Mutating a nanobody against DNA polymerase III subunit psi

The target is the psi subunit of DNA polymerase III from Vibrio, part of the bacterial DNA replication machinery. Its binding site lies mostly on helices and extends into a loop near the end of the chain.

Target sequence: MSQSFGSYLHEMGIQPWELIHPERMLGVQSAKLELPQKCCLLLVTDKALRDADLSFFERILATFDVTLDQVCRVTPDNFVLVELSTIEWVWFAGCSAQQHNLSKQLISPYVEEINGNTQHRRELWQQICAYRGQQ

Starting nanobody: QVQLVESGGGLVQPGGSLRLSCVDSRSISESDYANWYRQAPGKERELVAALDPDGIANYADSVKGRFTISRDNAKNTVYLQMRDLKPEDTAVYYCNLMDVDDMDPSPWGQGTQVTVSS

A model of the two together, with the target as the first chain:
């Protein structure tokens, strides 16, 4: 999974399922796209995660008991197209938060900017620590 | 292996005070967040107090004005001063540290029991 995570993000950051051109669905009776059942965290960002940041990203996820294979990425523009029924966490990285009904939300700069900046890591941890210990 | 040891709990009457301590076998760095959590029987563990590396503290609404988190890096110790204790403060209290440079939280310790009863 860690070696293949960069491949998942290669296709416009929609992993492990493929939603590459959601706009082509406009001519069909529209329904929101379902994510795989194992997906519990939706990463909303318009930058692909760099391979150099994968181990750092995994360490963050581990602080709240999430693994890489439970993460799906969507761009901010496509967030409205995705069904959130399997999602526990939404993470807006490098973009403004959008409306949703999920109880667990993280807001940060781009993942690469967190990796290079201690203050950004502190601000992210402050959000995470409020949720730790919850089921 | 990082191991945190919580202490200072006990049985106290309503309105009483306790000071909890948390000692790390390693040096506590100024970059670490320090947190106190508590867990009452049958409830989820909840954050009670957090102290960031710059000394800014945040508290749960239920303890604001009564609890104070602090640390003494020379002693590798984090404190939770509890005043005006109430029966609803009865819980096992846990401390936890986070090394923000590595995003590496300490494992949970055994905690220290606080019991507030008349």
């Amino acid at each position: 999974m860690s070696q293949s995570f960069g491949s998942y993000l290669h296709e416009m950051g929609i992993q492990p399922w493929e939603l590459i051109h959601p706009e082509r669905m406009l001519g069909v009776q529209s329904a929101k796209l379902e994510l795989p059942q194992k997906c519990c965290l939706l990463l909303v960002t318009d930058k692909a995660l760099r391979d150099a940041d994968l181990s750092f990203f995994e360490r963050i996820l581990a602080t709240f008991d999430v693994t890489l294979d439970q993460v799906c990425r969507v761009t901010p523009d496509n967030f409205v197209l995705v069904e959130l029924s399997t999602i526990e966490w939404v993470w807006f990285a490098g973009c403004s938060a959008q409306q949703h009904n999920l109880s667990k939300q993280l807001i940060s700069p781009y993942v690469e900017e967190i990796n290079g900046n201690t203050q950004h890591r502190r601000e992210l941890w402050q959000q995470i620590c409020a949720y730790r210990g919850q089921q | 292996q990082v191991q945190l040891v919580e202490s200072g709990g006990g049985l106290v009457q309503p309105g009483g005070s306790l000071r909890l301590s948390c000692v790390d076998s390693r040096s506590i760095s100024e970059s670490d967040y320090a947190n106190w959590y508590r867990q009452a029987p049958g409830k989820e563990r909840e954050l009670v107090a957090a102290l960031d590396p710059d000394g800014i503290a945040n508290y749960a609404d239920s303890v604001k004005g009564r609890f104070t988190i602090s640390r003494d890096n020379a002693k590798n110790t984090v404190y939770l001063q509890m005043r005006d204790l109430k029966p609803e403060d009865t819980a096992v209290y846990y401390c936890n540290l986070m090394d923000v440079d590595d995003m590496d939280p300490s494992p949970w310790g055994q905690g220290t029991q606080v019991t507030v009863s008349s």

Residues are numbered sequentially along each chain, without an antibody scheme. The site includes the target's hydrophobic F56, I60, L124, W125 and I128 and its positively charged R59, R121, R122 and R132. All structures and binding outcomes here come from modeling, not measurement. Each candidate adds mutations to the best design so far, initially the starting nanobody, and is compared with it.

Q: Would D102T with M103F, both in CDR3, be predicted to mature affinity?

A: No, predicted affinity erodes. The binder's D102 hydrogen-bonds through its backbone to the target's R59, while M103 rests against the target's I60, R121 and W125. The candidate has no reliable modeled pose, so neither mutation can be singled out. Both are dropped.

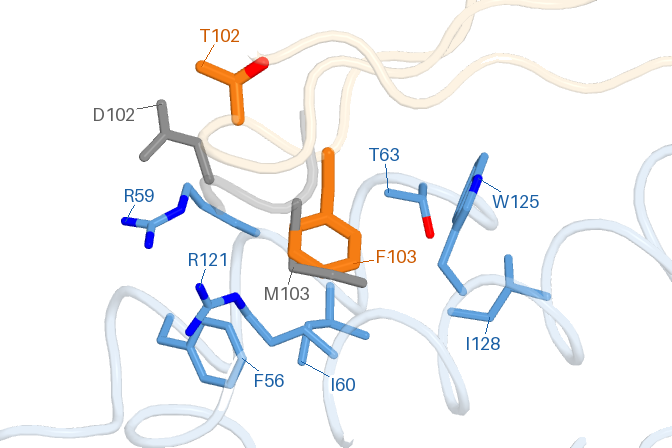
M103F and D102T near the target's F56, R59, I60 and W125, with old side chains gray, new ones orange and target residues blue. Each close-up shows one of several predicted models, with close polar atoms joined by dashes; only those that persist from model to model count as bonds in the text.

Q: Is the variant with Y33F in CDR1 and P105L in CDR3 expected to bind less well than the best design so far?

A: Yes, less well. The binder's Y33 lies against the target's R122, W125 and Q126, and P105 against its T63, W125 and R132. The mutations remove a hydroxyl and proline's backbone constraint. Either could matter, but the new placement is too uncertain to tell.

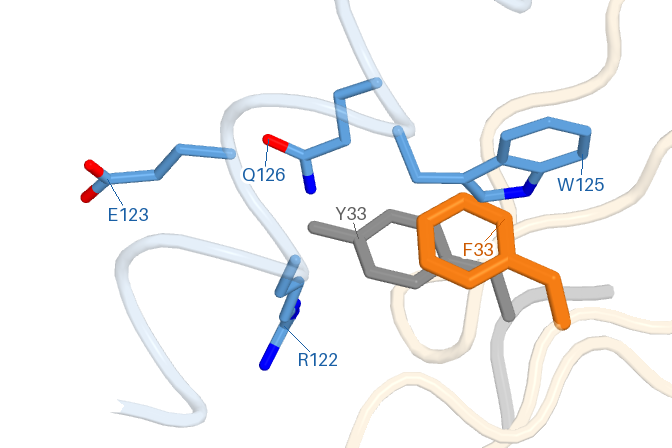
Y33F beside the target's R122, W125 and Q126.

Q: Is Y33K with M98I, in CDR3, predicted to be favorable or unfavorable for binding?

A: Unfavorable. Both original side chains touch the target's W125. Lysine brings positive charge toward the target's R122, and isoleucine replaces flexible methionine with a branched shape. Repulsion or poor fit is plausible, though no dependable pose emerges.

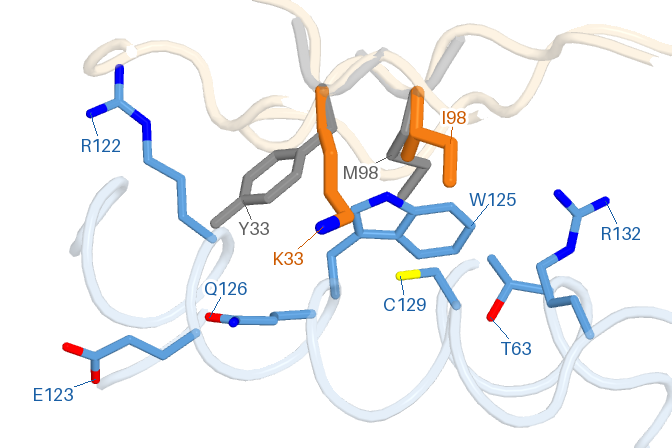
Y33K and M98I, laid onto the earlier design's pose, near the target's R122, W125 and Q126.

Q: Would D101N in CDR3 count as affinity-maturing in the model?

A: No, it lowers predicted affinity. The binder's D101 forms a salt bridge with the target's R121, and the mutant cannot be placed with confidence. Asparagine keeps roughly the same shape without the charge, suggesting that the charge itself matters.

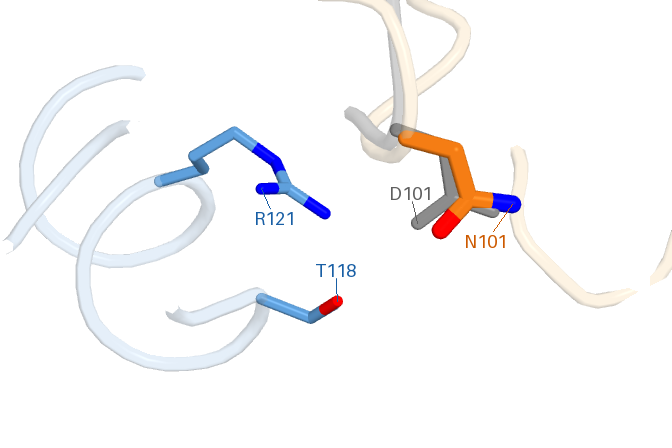
D101N near the target's T118 and R121.

Q: Is the M98F variant predicted to bind less well?

A: No, about as well. Phenylalanine leans on the target's W125 as methionine does, and the binder's Y33 gains a hydrogen bond to the target's Q126. The ring seems to fit without adding a clear benefit, so the starting nanobody remains the best design so far.

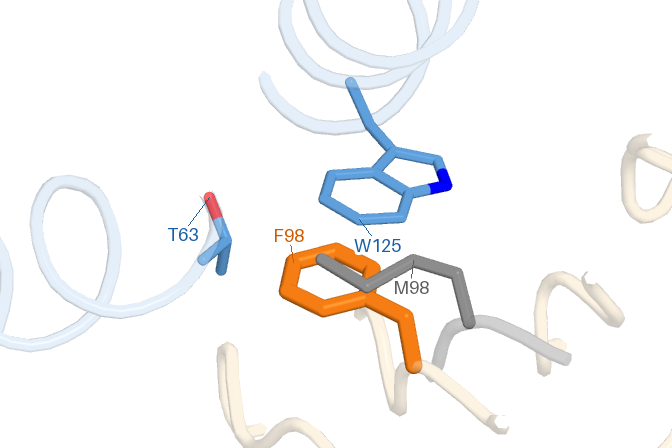
M98F beside the target's T63 and W125.

Q: Are Y33I, D54N and P105D together favorable or unfavorable for predicted binding?

A: Unfavorable. D54N, in CDR2, removes the charge behind a salt bridge to the target's R122. The other mutations replace rings that touch the target's W125, and P105D puts a charge at that hydrophobic contact. Without a trustworthy pose, these possible costs cannot be separated.

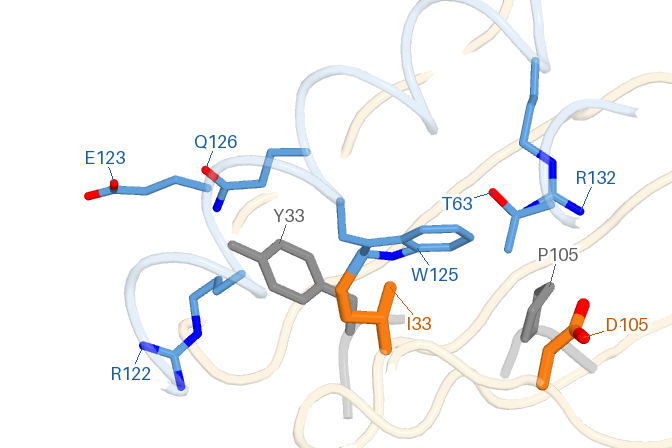
Y33I and P105D near the target's T63, R122, W125 and R132.

Q: Would D101E with M103F be expected to mature affinity?

A: Yes, predicted affinity improves, and both mutations are carried forward. The binder's longer E101 keeps the salt bridge to the target's R121 and adds a hydrogen bond to T118. F103 retains methionine's contacts and also reaches the target's F56, T63, L124 and I128, apparently filling this hydrophobic patch more fully. The binder's framework E44 gains a hydrogen bond to the backbone of the target's Q135.

The credit belongs to the pair. M103F fares poorly alongside D102T, so its effect may depend on its neighbors.

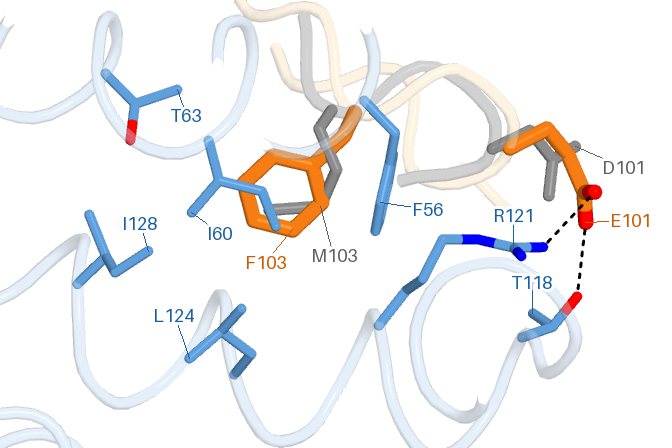
M103F and D101E with the target's F56, I60, T118, R121, L124 and I128.

Q: Is the variant with N58K in CDR2, plus V100I and D104R in CDR3, predicted to bind less well?

A: No, it is predicted to bind better and becomes the best design so far. The binder's I100 keeps valine's backbone hydrogen bond to the target's R121 and its contact with R122, while adding packing against R121 and W125. That closer fit may help, but it is not isolated. The binder's K58, like the asparagine it replaces, makes no stable contact here. R104 introduces positive charge near the target's R59, and E44 stops packing against the target's Q135; neither explains the gain.

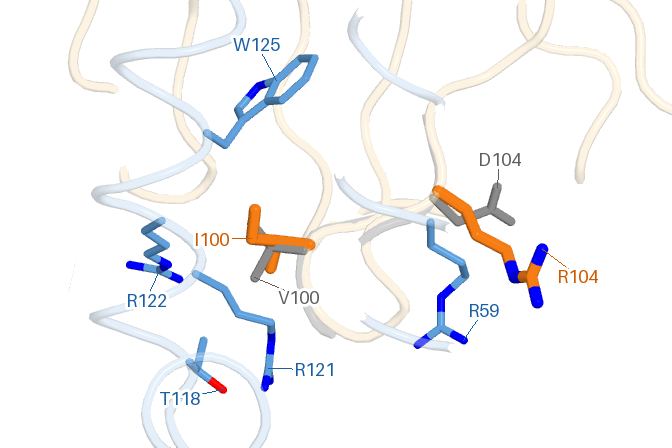
V100I and D104R near the target's R59, R121, R122 and W125.

Q: Is Y33R predicted to be favorable or unfavorable?

A: Strongly unfavorable. The binder's Y33 at this stage touches the target's R122, W125 and Q126 and hydrogen-bonds to Q126. With arginine, the model finds no convincing pose. A long, positive side chain is probably repelled by R122, which also fits the lysine candidate.

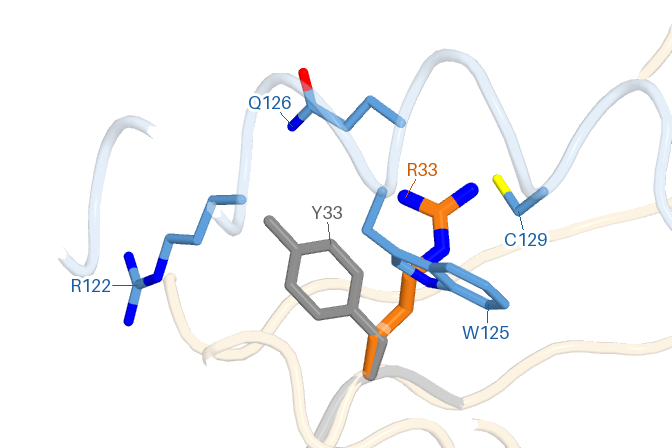
Y33R, laid onto the earlier design's pose, near the target's R122, W125 and Q126.

Q: Would M98L with I100D be considered affinity-maturing in the model?

A: No, predicted affinity falls sharply, and the pose is unreliable. Both original residues pack against the target's W125. Although the target's R121 and R122 are close to binder position 100, aspartate may give up more in nonpolar packing than it recovers in attraction. Leucine could also contribute to the loss.

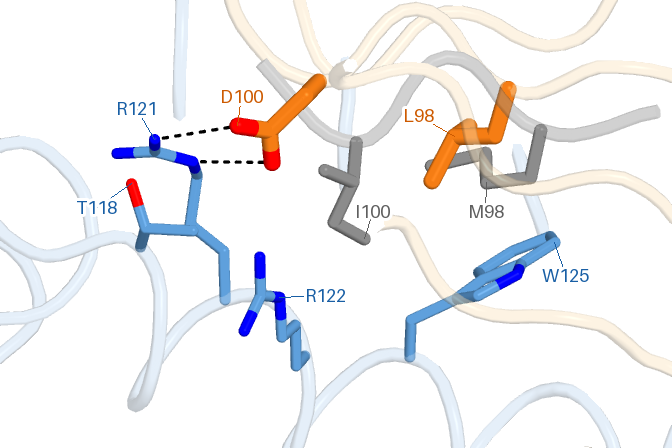
I100D and M98L near the target's R121, R122 and W125.

Q: Is the variant with N96E and D102Y, both in CDR3, expected to bind less well?

A: No, it is expected to bind better, and both mutations are kept. The binder's N96 hydrogen-bonds to the target's R132; E96 instead forms a salt bridge with it and packs against both R132 and W125. Y102 preserves the backbone hydrogen bond to the target's R59. The new charge pair is a likely contributor, though it is not tested alone. The gain comes despite lost framework contacts: the binder's Y37 with the backbone of the target's C129, R45 with G133, and L47 with A130.

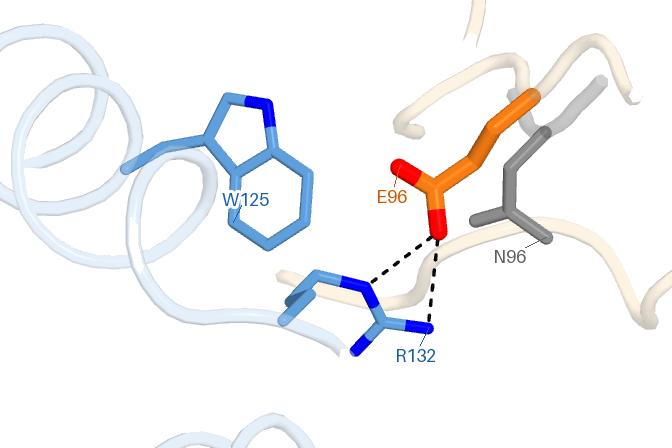
N96E beside the target's W125 and R132.

Q: Is I100Y with R104Q favorable or unfavorable for predicted binding?

A: Unfavorable, by a wide margin. The binder's Y100 keeps the backbone hydrogen bond to the target's R121, touches T118 and R122, and hydrogen-bonds to R122. However, it loses isoleucine's packing against R121 and W125. Q104 removes the like charge near the target's R59 and makes no lasting contact. The lost packing may outweigh these apparent benefits, but the contacts do not clearly account for so large a drop.

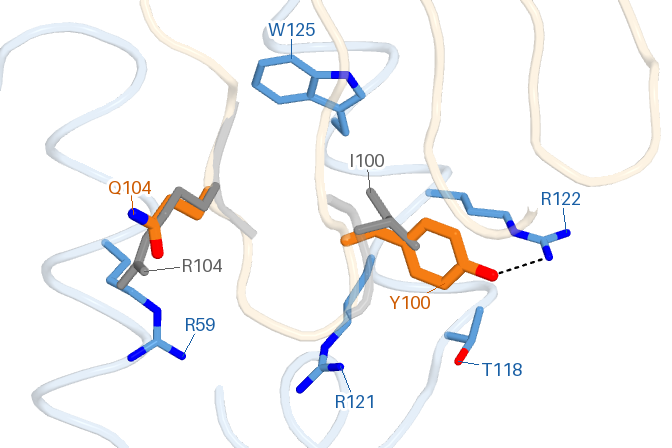
I100Y and R104Q near the target's R59, T118, R122 and W125.

Q: Would Y33D be predicted to mature affinity?

A: Yes, predicted affinity rises, and the mutation is carried forward. By now the binder's Y33 packs only against the target's R122 and W125. Aspartate keeps that packing and adds a salt bridge to R122. The binder's R45 also regains contact with the target's G133, and R104 no longer sits close to the target's R59. Set beside Y33R, this lone mutation suggests that charge matters more here than an aromatic ring.

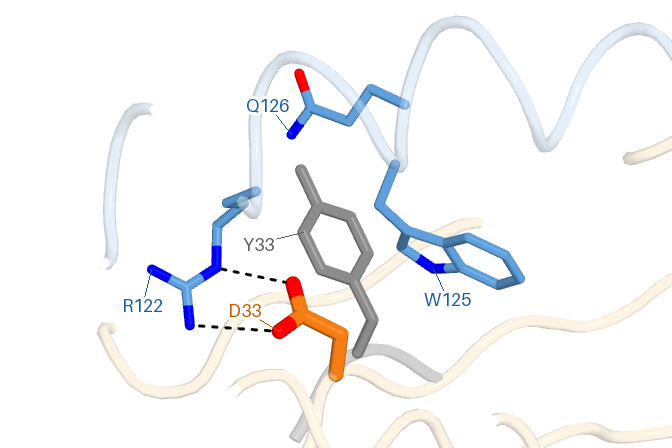
Y33D beside the target's R122, W125 and Q126.

Q: Is the variant with I100F and E101Y predicted to bind less well?

A: Yes, far less well. The binder's F100 makes the same contacts as isoleucine, whereas Y101 exchanges the salt bridge to the target's R121 for a backbone hydrogen bond. Losing that charge is the likelier cause, in keeping with D101N, although a cost from the bulkier F100 cannot be excluded.

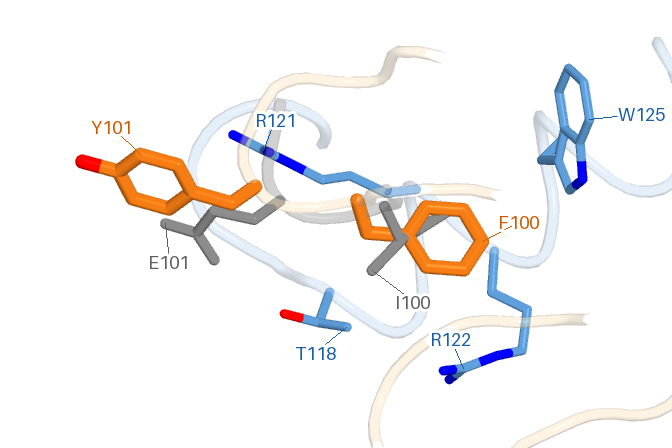
I100F and E101Y near the target's T118, R121, R122 and W125.

Q: Is M98L alone predicted to be favorable or unfavorable?

A: Unfavorable, so methionine stays. Leucine still touches the target's W125, but the binder's nearby I100 loses W125 and picks up the target's T118. Since phenylalanine is tolerated at position 98, size alone is an unlikely explanation; leucine's branched shape may disturb the loop's packing.

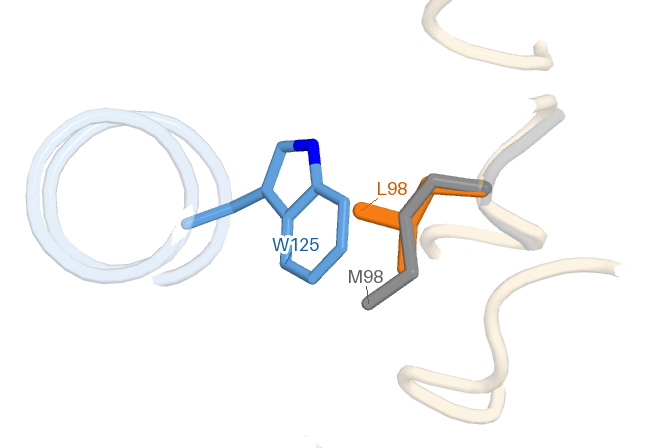
M98L beside the target's W125.

The best design overall is the Y33D candidate, which also carries N58K, N96E, V100I, D101E, D102Y, M103F and D104R. It is predicted to bind far better than the starting nanobody, with a confidently modeled interface in which its K58 now hydrogen-bonds to the target's Q126.

Final nanobody: QVQLVESGGGLVQPGGSLRLSCVDSRSISESDDANWYRQAPGKERELVAALDPDGIAKYADSVKGRFTISRDNAKNTVYLQMRDLKPEDTAVYYCELMDIEYFRPSPWGQGTQVTVSS

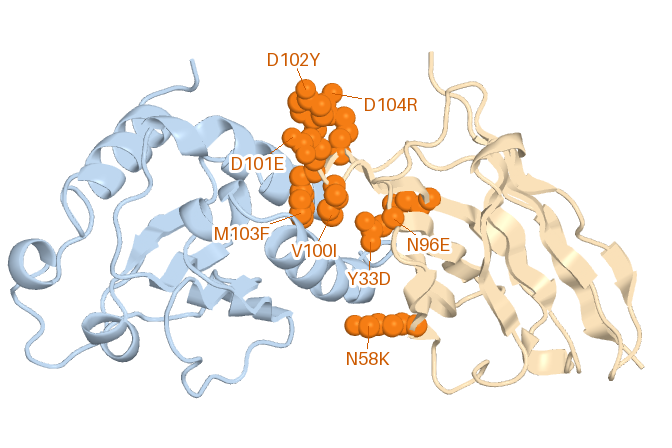
The final complex, with the target pale blue, the binder pale orange and side chains that differ from the start as orange spheres.

For this target, the predictions favor hydrophobic packing around W125 combined with acids that meet the surrounding arginines. In the binder, that means D33 facing the target's R122, E96 facing R132 and E101 facing R121. The binder's F103 covers the target's patch around F56, I60, L124 and I128, while M98, I100 and P105 press against W125. Binder positions 100 and 102 also supply backbone hydrogen bonds to the target's R121 and R59.

The predictions argue against positive charge at binder position 33, a neutral residue at 101 and leucine at 98. Replacing I100 with an acid or an aromatic ring, or replacing P105, also looks risky, though those mutations appear only in combination with others.